The target is a bacterial ribbon-helix-helix domain-containing protein, and the sequence used here may represent a single domain of it. The site considered is a largely helical surface with adjoining loops, and the binder is a nanobody (VHH).

Target sequence: MFQNPEKARFHKRSVSLHGHKTSVSLEKAFWDVLEESSQAQGISLSQLIKDVDEDRQGNLSSALRLYALAYVQK

Starting nanobody sequence: QVQLVETGGGLVQPGGSLRLSCTASGYTFSDFAMNWVRQAPGKGLEWLSGIVYDGLRAYYVDSVKGRFTISRDNAKNTLYLQMNSLQPDDTAVYFCARSEWIGTPSMRVYWGQGTQVTVSS

The two are predicted to dock like this:
């Protein structure tokens, strides 16, 4: 899965959380899953991230990776 | 009744290796993806690696890629993390976790009690 020549590259995106911008860095494969999940559920990627943030334990990037793996395994 | 028990932690010198194990019970282990997550002193939880139900696809955070290898043995209900080239920054409590998607956007996470890994001279 992560055999891309850009394997060390993070893909950073800004998200509005609780009235301020927060930067989230994830590997491309995780961003792809999150986008697929948001599209399948009819919500924006930002809304998906906000919803995961509300239920999380630990930092946001880790919670998003946990979610993404759970989602692809559904 | 889901139970996850981590073992294999300990004290190791920088550059050393450890193999962590996580024994699962109370569910059909081979139906679920599994994760390794760590928590360094005074820090939040950091996801490290995950592996799908059949072990054919594994994912890593870039900071451990090439040093850590996740694997599973579904016949033994056991998840593994081989950790090589350990550095002091790897000092943490290591948890195995089963995350389960239960609807948009919620997931349920079952945690073990963790095993301490200390990397020090």
């Amino acid at each position: 899965m992560f055999q891309n020549p850009e394997k060390a590259r993070f893909h950073k995106r800004s998200v509005s959380l609780h009235g301020h911008k927060t930067s989230v860095s994830l590997e491309k494969a995780f961003w792809d899953v999150l986008e697929e999940s948001s599209q399948a559920q009819g919500i924006s990627l930002s809304q998906l991230i906000k919803d995961v943030d509300e239920d999380r334990q630990g930092n946001l990037s880790s919670a998003l990776r946990l979610y993404a793996l759970a989602y692809v395994q559904k | 009744q889901v139970q996850l028990v981590e073992t294999g932690g300990g004290l190791v010198q920088p550059g050393g290796s450890l193999r962590l194990s996580c024994t699962a019970s109370g569910y059909t282990f081979s139906d679920f993806a599994m994760n390794w997550v760590r928590q360094a002193p005074g820090k939040g939880l950091e996801w490290l690696s995950g592996i799908v139900y059949d072990g054919l696809r594994a994912y890593y955070v870039d900071s451990v890629k090439g040093r850590f290898t996740i694997s599973r043995d579904n016949a033994k209900n056991t998840l593994y993390l081989q950790m090589n080239s350990l550095q002091p920054d790897d000092t943490a409590v290591y948890f195995c976790a089963r995350s389960e998607w239960i609807g948009t956007p919620s997931m349920r996470v079952y945690w073990g009690q963790g095993t301490q890994v200390t990397v020090s001279s």

All structures and effects on binding are computed rather than measured, and may be mistaken. Residues are numbered sequentially along each chain, not by an antibody scheme. Mutations are always in the binder, and each variant is built on and compared with the best design so far.

## Variant 1: S106N

Ser106 lies in CDR3 and has no assignable contacts, because the starting design cannot be placed on the target with confidence. S106N is predicted to be neutral. The binding mode stays uncertain with this slightly larger polar side chain, and the starting design is retained.

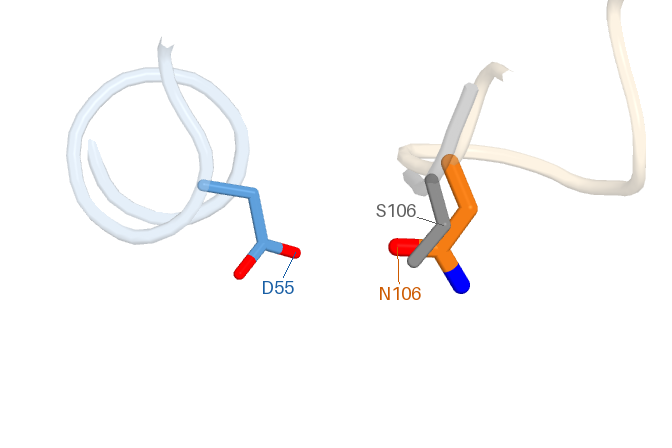
S106N is shown with target Asp55, with the old side chain in gray, the new one in orange and the target in blue. Each close-up shows one of several predicted models, with close polar atoms joined by dashes; the text counts only contacts that most of the models share.

## Variant 2: T104V

T104V replaces the hydroxyl of CDR3 residue Thr104, whose partners are likewise unknown, with a methyl group. The variant scores level with the starting design and is not kept. It too lacks a reliable placement, so no structural explanation is available.

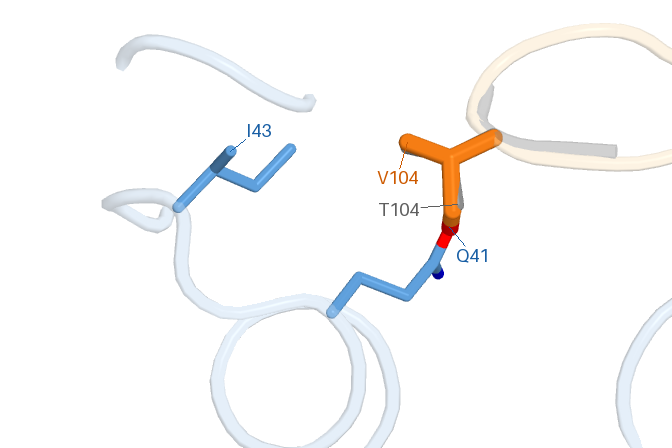
T104V is shown with target Gln41 and Ile43.

## Variant 3: G50Y

G50Y puts an aromatic ring at Gly50 in CDR2, which has no defined contacts. Predicted affinity decreases, and glycine stays. Tyrosine may crowd its neighbors or restrict the backbone, but the modelled complex is too uncertain to tell.

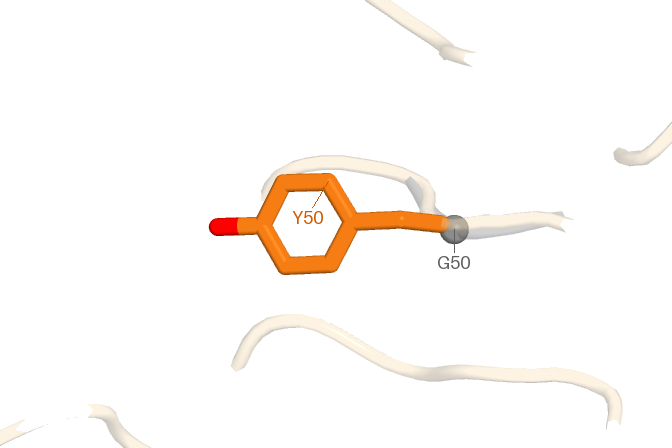
G50Y is shown with the old binder overlaid on the new pose and no target residue near enough to draw.

## Variant 4: M107L

M107L exchanges the flexible Met107 of CDR3, also without established partners, for a branched hydrophobic residue. Predicted affinity is essentially unchanged, and methionine is retained. With the binder's orientation still unresolved, the result says little about what this position needs.

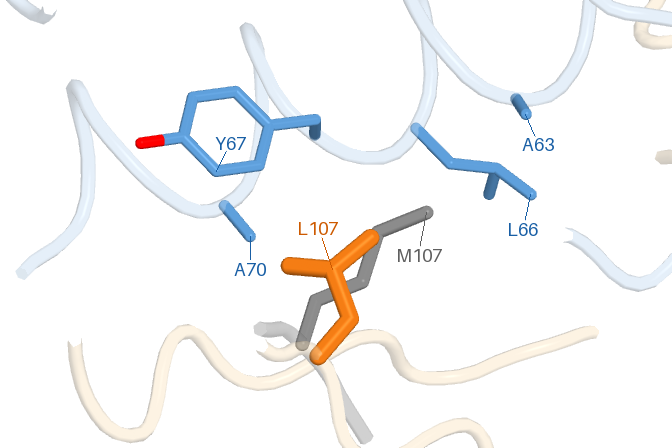
M107L is shown with target Ala63, Leu66, Tyr67 and Ala70.

## Variant 5: P105T

P105T replaces Pro105, a conformationally restricted CDR3 residue whose contacts cannot be assigned. The mutation is predicted to boost binding greatly and is carried forward.

The nanobody now adopts a defined pose, in which Thr105 rests against target Leu48 and Asp51 and forms a hydrogen bond with Asp51. Threonine probably suits this spot because it offers both a methyl group for nonpolar packing and a hydroxyl for the acidic residue. Release of the proline constraint may also help the loop to fit.

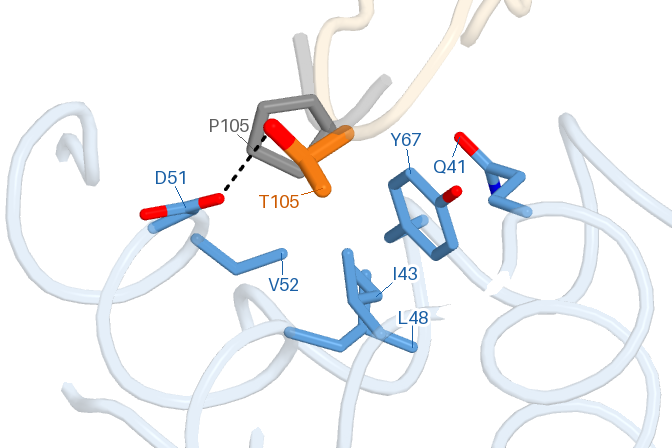
P105T is shown with target Gln41, Ile43, Leu48, Asp51, Val52 and Tyr67.

## Variant 6: T105V

T105V keeps the branched shape of Thr105, which contacts target Leu48 and Asp51, but removes its hydroxyl. The variant scores below the best design so far and is set aside. Val105 still packs against both residues but loses the hydrogen bond to Asp51, which suggests that threonine contributes more than shape and the absence of proline. Binder Asp62 also comes close to target Glu27, and repulsion between them may add to the cost.

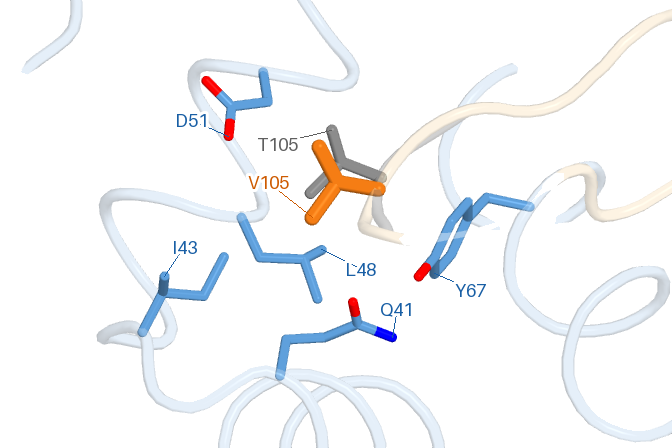
T105V is shown with target Gln41, Ile43, Leu48, Asp51 and Tyr67.

## Variant 7: S99A

Ser99 in CDR3 lies against target Leu66 and hydrogen-bonds to its backbone. S99A is predicted to be neutral, so serine remains. Alanine preserves the packing without the hydrogen bond, implying that this hydroxyl contributes little on balance.

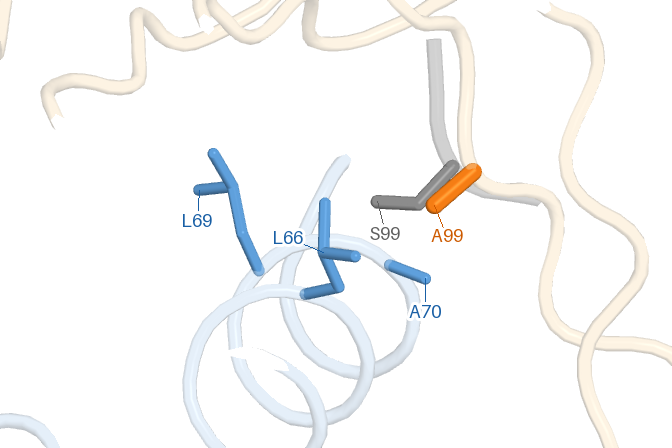
S99A is shown with target Leu66, Leu69 and Ala70.

## Variant 8: V52L+S106R

V52L+S106R lengthens two binder side chains: Val52 in CDR2, which grazes target Gln73, and Ser106 in CDR3, which just reaches target Tyr67. Predicted affinity increases, and both mutations are carried forward.

Leu52 packs against target Val72 and Gln73, while Arg106 forms a salt bridge with target Asp55. Better packing, charge pairing or both could explain the gain, as neither mutation is tested alone. The gain comes despite binder Asp62 approaching the similarly charged target Glu27.

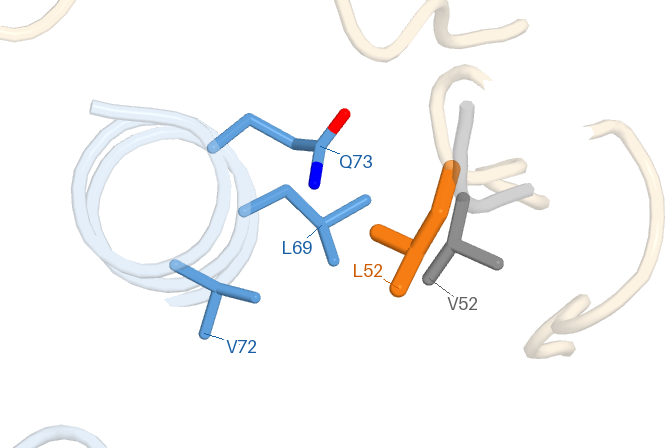
V52L is shown with target Leu69, Val72 and Gln73.

## Variant 9: Y53Q

Tyr53 in CDR2 packs against target Gln73 and makes a backbone hydrogen bond to it. Y53Q scores about the same as the best design so far and is not adopted. Gln53 hydrogen-bonds to the backbone of target Gln73, and binder Ala33 and Ser99 gain backbone hydrogen bonds to that residue, while binder Met107 loses contact with target Ala63. The added polar contacts may offset the lost packing.

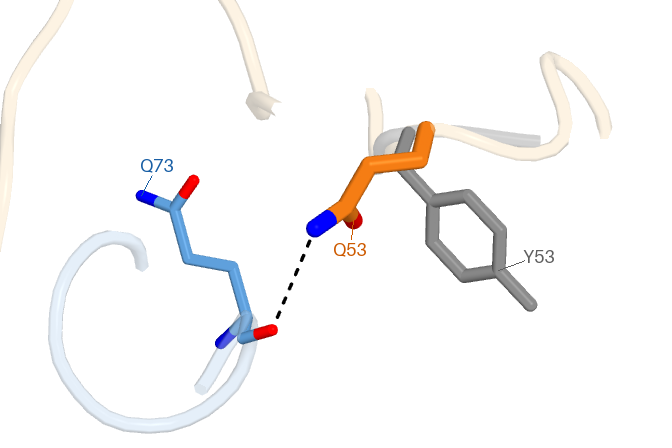
Y53Q is shown with target Gln73.

## Variant 10: A33G

A33G removes the methyl group of Ala33, a CDR1 residue that sits against target Gln73. The mutation is predicted to impair binding, and alanine is kept. Gly33 makes a backbone hydrogen bond to Gln73 instead, which apparently does not compensate for the missing packing or for the greater flexibility of glycine.

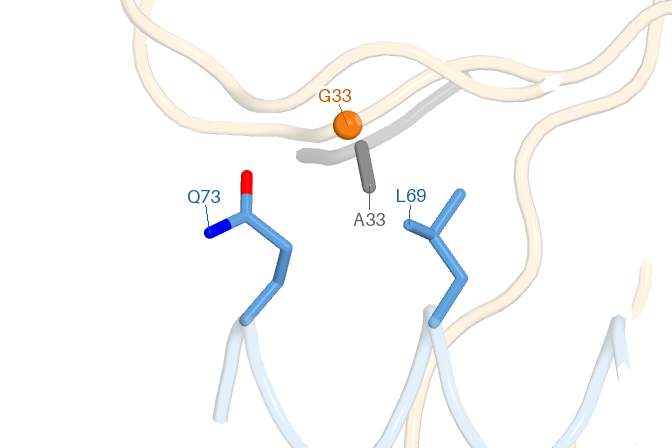
A33G is shown with target Leu69 and Gln73.

## Variant 11: I51M+S99Y

I51M+S99Y alters Ile51 in CDR2, which only brushes target Leu69, and Ser99, which packs and hydrogen-bonds at target Leu66. Predicted affinity decreases sharply, and neither mutation is kept. The nanobody no longer has a dependable pose. A tyrosine ring may not fit in the space that serine occupies, although this variant cannot separate that effect from the effect of Met51.

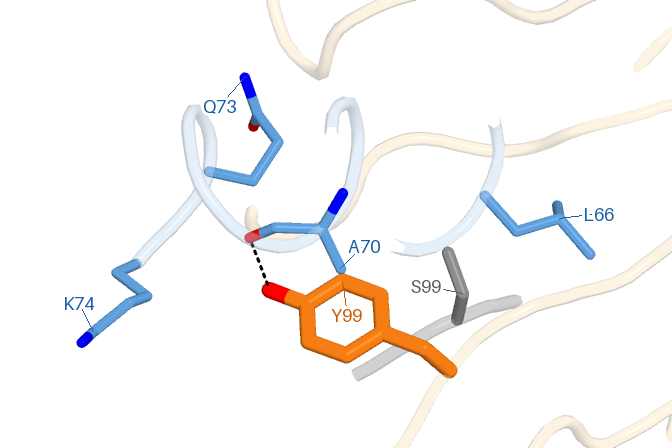
S99Y is shown with target Leu66, Ala70, Gln73 and Lys74.

## Variant 12: S99I

S99I places a branched hydrophobic side chain where Ser99 meets target Leu66. The mutation is predicted to be strongly deleterious and is discarded. Again the binder cannot be positioned reliably. Because alanine is tolerated here, loss of the hydroxyl is an unlikely cause. A limit on size is more plausible, and would also fit the result for the variant containing Tyr99.

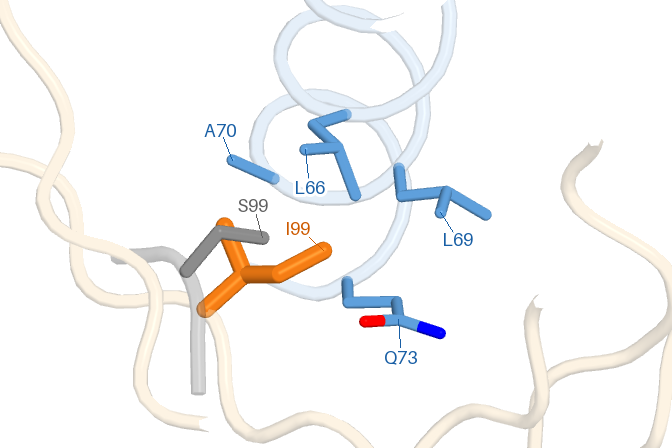
S99I is shown with target Leu66, Leu69, Ala70 and Gln73.

## Variant 13: I51Y

I51Y introduces an aromatic ring at binder Ile51, which has marginal contact with target Leu69. It is predicted to diminish binding, so isoleucine stays.

Tyr51 engages Leu69 no more closely, but contacts shift elsewhere. Binder Phe32, Tyr53 and Tyr59 gain packing with target Gln73, Val72 and Glu27, respectively. Binder Leu45 and Leu52 lose their respective contacts with target Gly58 and Val72, and Tyr53 loses its backbone hydrogen bond to Gln73. The effect is therefore probably indirect, with the ring changing how CDR2 is seated.

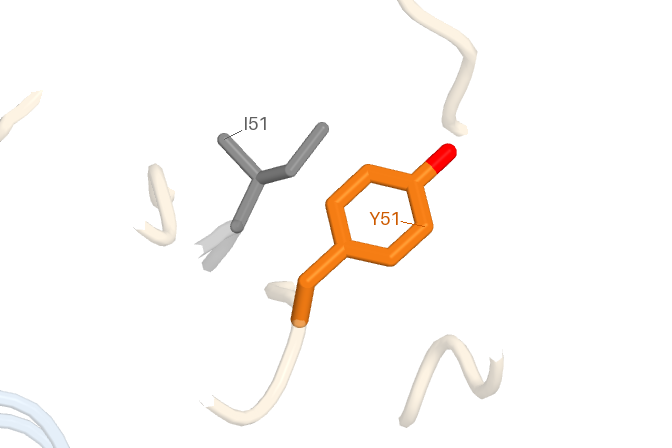
I51Y is shown with no target residue close enough to draw.

## Variant 14: M107L

M107L is now made in a design where Met107 lies against target Ala63, Leu66 and Tyr67. The mutation is predicted to be neutral, and methionine is retained. Leucine keeps the contacts with Leu66 and Tyr67 but not with Ala63, suggesting that either hydrophobic residue covers the important part of this patch.

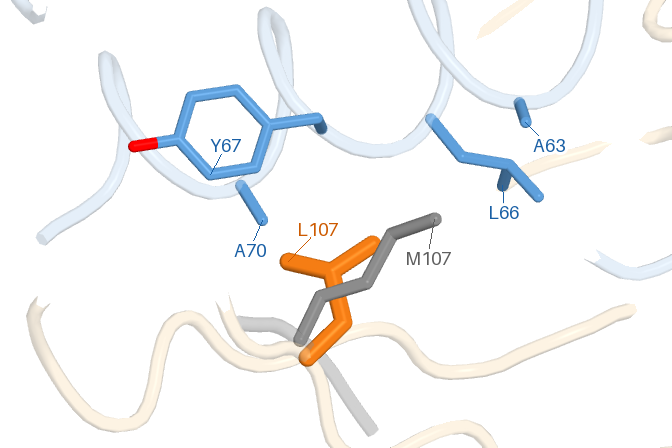
M107L is shown with target Ala63, Leu66, Tyr67 and Ala70.

## Variant 15: Y53F

Y53F removes the hydroxyl from Tyr53, which engages target Gln73 through packing and a backbone hydrogen bond. Predicted affinity hardly changes, and tyrosine stays. Phe53 reproduces both interactions, so the hydroxyl appears dispensable.

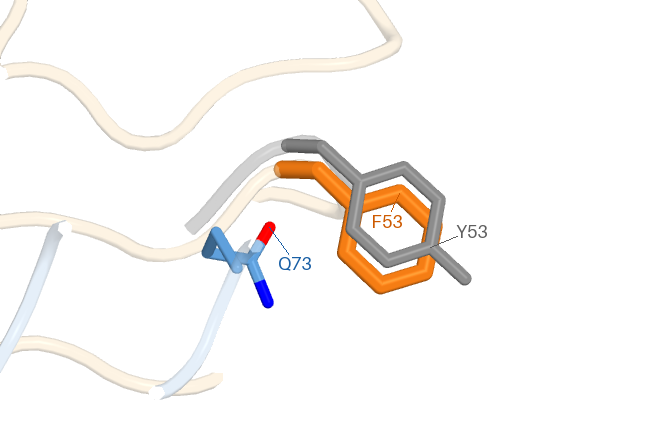
Y53F is shown with target Gln73.

## Variant 16: T105Y

In the best design so far, Thr105 packs against target Leu48 and Asp51, hydrogen-bonds to Asp51 and makes a backbone hydrogen bond to target Gln41. T105Y scores far below that design and is dropped. Tyr105 retains only the packing against Asp51. Tyrosine also has a hydroxyl, but its long, rigid side chain probably holds that group out of position and disturbs the close fit of the loop.

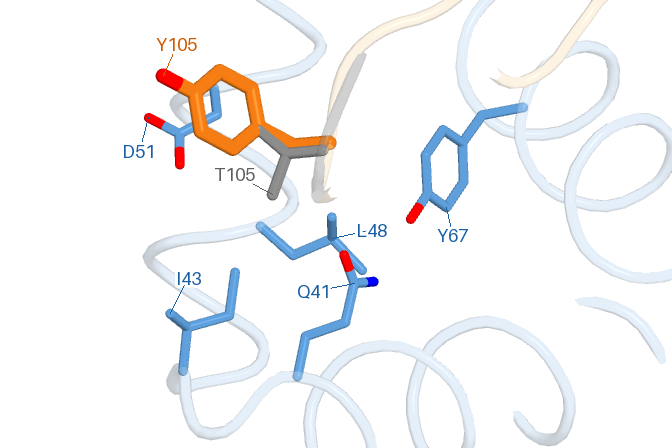
T105Y is shown with target Gln41, Ile43, Leu48, Asp51 and Tyr67.

## Variant 17: R106W

R106W replaces Arg106, the salt-bridge partner of target Asp55, with a large uncharged residue. The mutation is predicted to be deleterious, and arginine is kept. Trp106 makes only glancing contact with target Asp55 and Tyr67, so it seems to give up the charge pair for little packing in return.

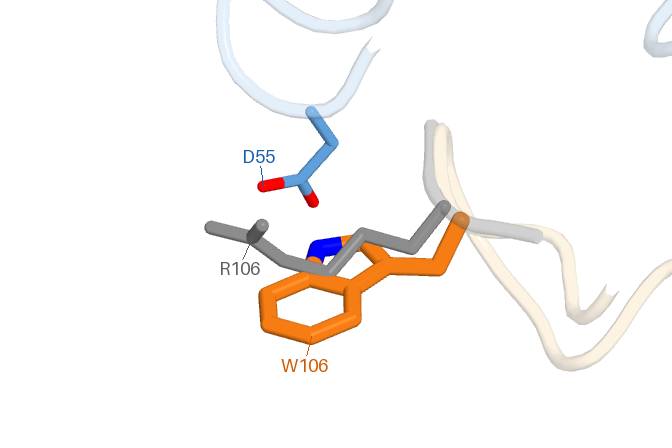
R106W is shown with target Asp55.

## Variant 18: L52I+W101Y

L52I+W101Y changes Leu52, which contacts target Val72 and Gln73, together with Trp101 in CDR3. The tryptophan lies across target Tyr67, Ala70, Tyr71 and Lys74 and hydrogen-bonds to Tyr67. The pair is predicted to impair binding and is not carried forward.

Ile52 only skims target Leu69 and Gln73, and Tyr101 keeps the same packing partners as tryptophan but loses the hydrogen bond. Either loss could be responsible, and a new backbone hydrogen bond from binder Asp31 to target Gln73 apparently does not make up the difference.

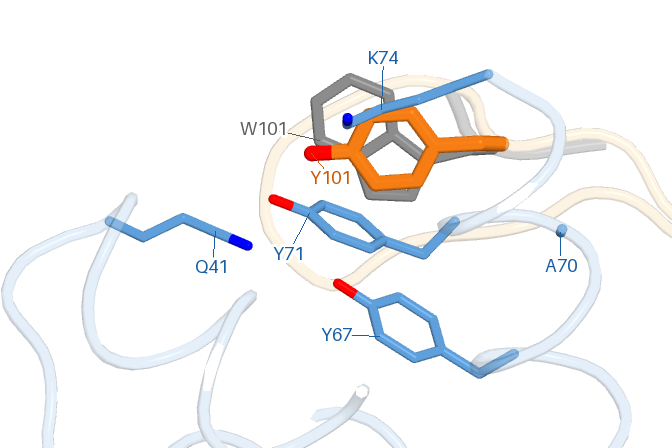
W101Y is shown with target Gln41, Tyr67, Ala70, Tyr71 and Lys74.

## Variant 19: F32D

F32D substitutes a small acidic residue for Phe32 in CDR1, which makes only slight contact with target Gln73. The mutation is predicted to improve binding and is kept. Asp32 touches Gln73 just as lightly, so its direct contacts do not explain the result. Elsewhere, binder Asp62 is no longer close to target Glu27, and relief of that repulsion may contribute.

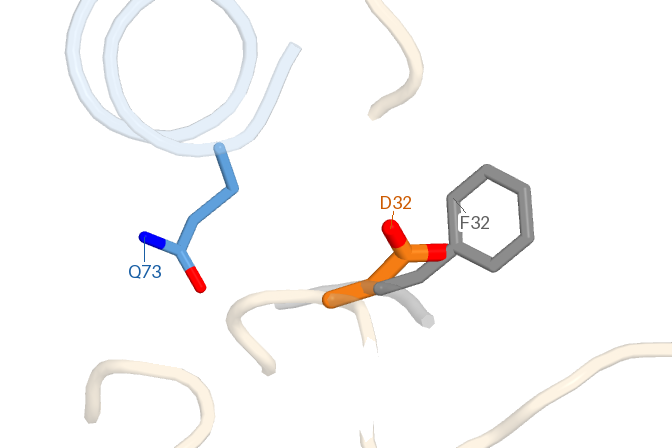
F32D is shown with target Gln73.

## The best design and what the predictions favor

The best design overall carries F32D+V52L+P105T+S106R. It scores far above the starting design, and its interface is predicted with moderate confidence.

Final nanobody sequence: QVQLVETGGGLVQPGGSLRLSCTASGYTFSDDAMNWVRQAPGKGLEWLSGILYDGLRAYYVDSVKGRFTISRDNAKNTLYLQMNSLQPDDTAVYFCARSEWIGTTRMRVYWGQGTQVTVSS

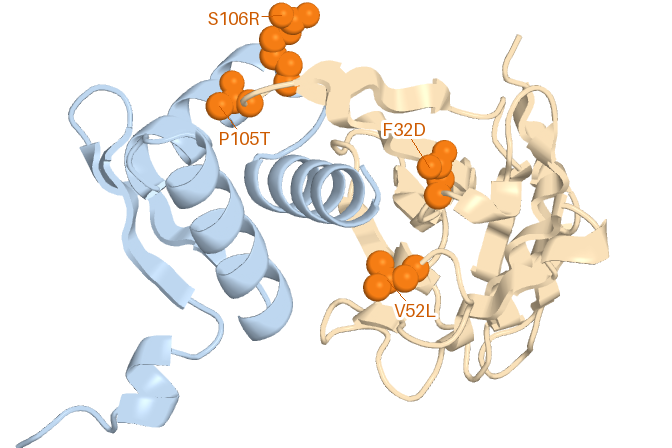
The whole final complex is shown with the target in pale blue, the binder in pale orange and the side chains that differ from the start as orange spheres.

The predictions favor a CDR3 that fits closely against the target's helices. The clearest preference is at binder position 105, for a compact residue such as threonine that can both pack against target Leu48 and hydrogen-bond to target Asp51. Position 99 favors a small side chain, serine or alanine, beside target Leu66, and position 107 accepts methionine or leucine against target Leu66 and Tyr67. Trp101 covers target Tyr67, Ala70, Tyr71 and Lys74, although it is never varied alone. At position 106, arginine is preferred to tryptophan, probably because it can pair with target Asp55.

Around target Gln73, the favored binder residues are Ala33 and Leu52, with the evidence for leucine coming only from paired mutations. Position 53 accepts tyrosine, phenylalanine or glutamine, and aspartate is preferred to phenylalanine at position 32 for reasons that remain unclear. The modelled interface also includes binder positions that are not varied: Trp47 against target Phe30, Ser62, Arg65 and Leu66, Asn35 against target Leu66, Tyr59 against target Phe30, and Leu45 and Trp111 at target Gln57.

The predictions weigh most heavily against proline or tyrosine at binder position 105 and bulky residues at 99. They also disfavor valine at 105, glycine at 33 and tyrosine at 50 or 51. Overall, they favor small side chains where the fit appears tight, hydrophobic cover over target Leu66 and Tyr67, and polar or positively charged partners for target Asp51 and Asp55.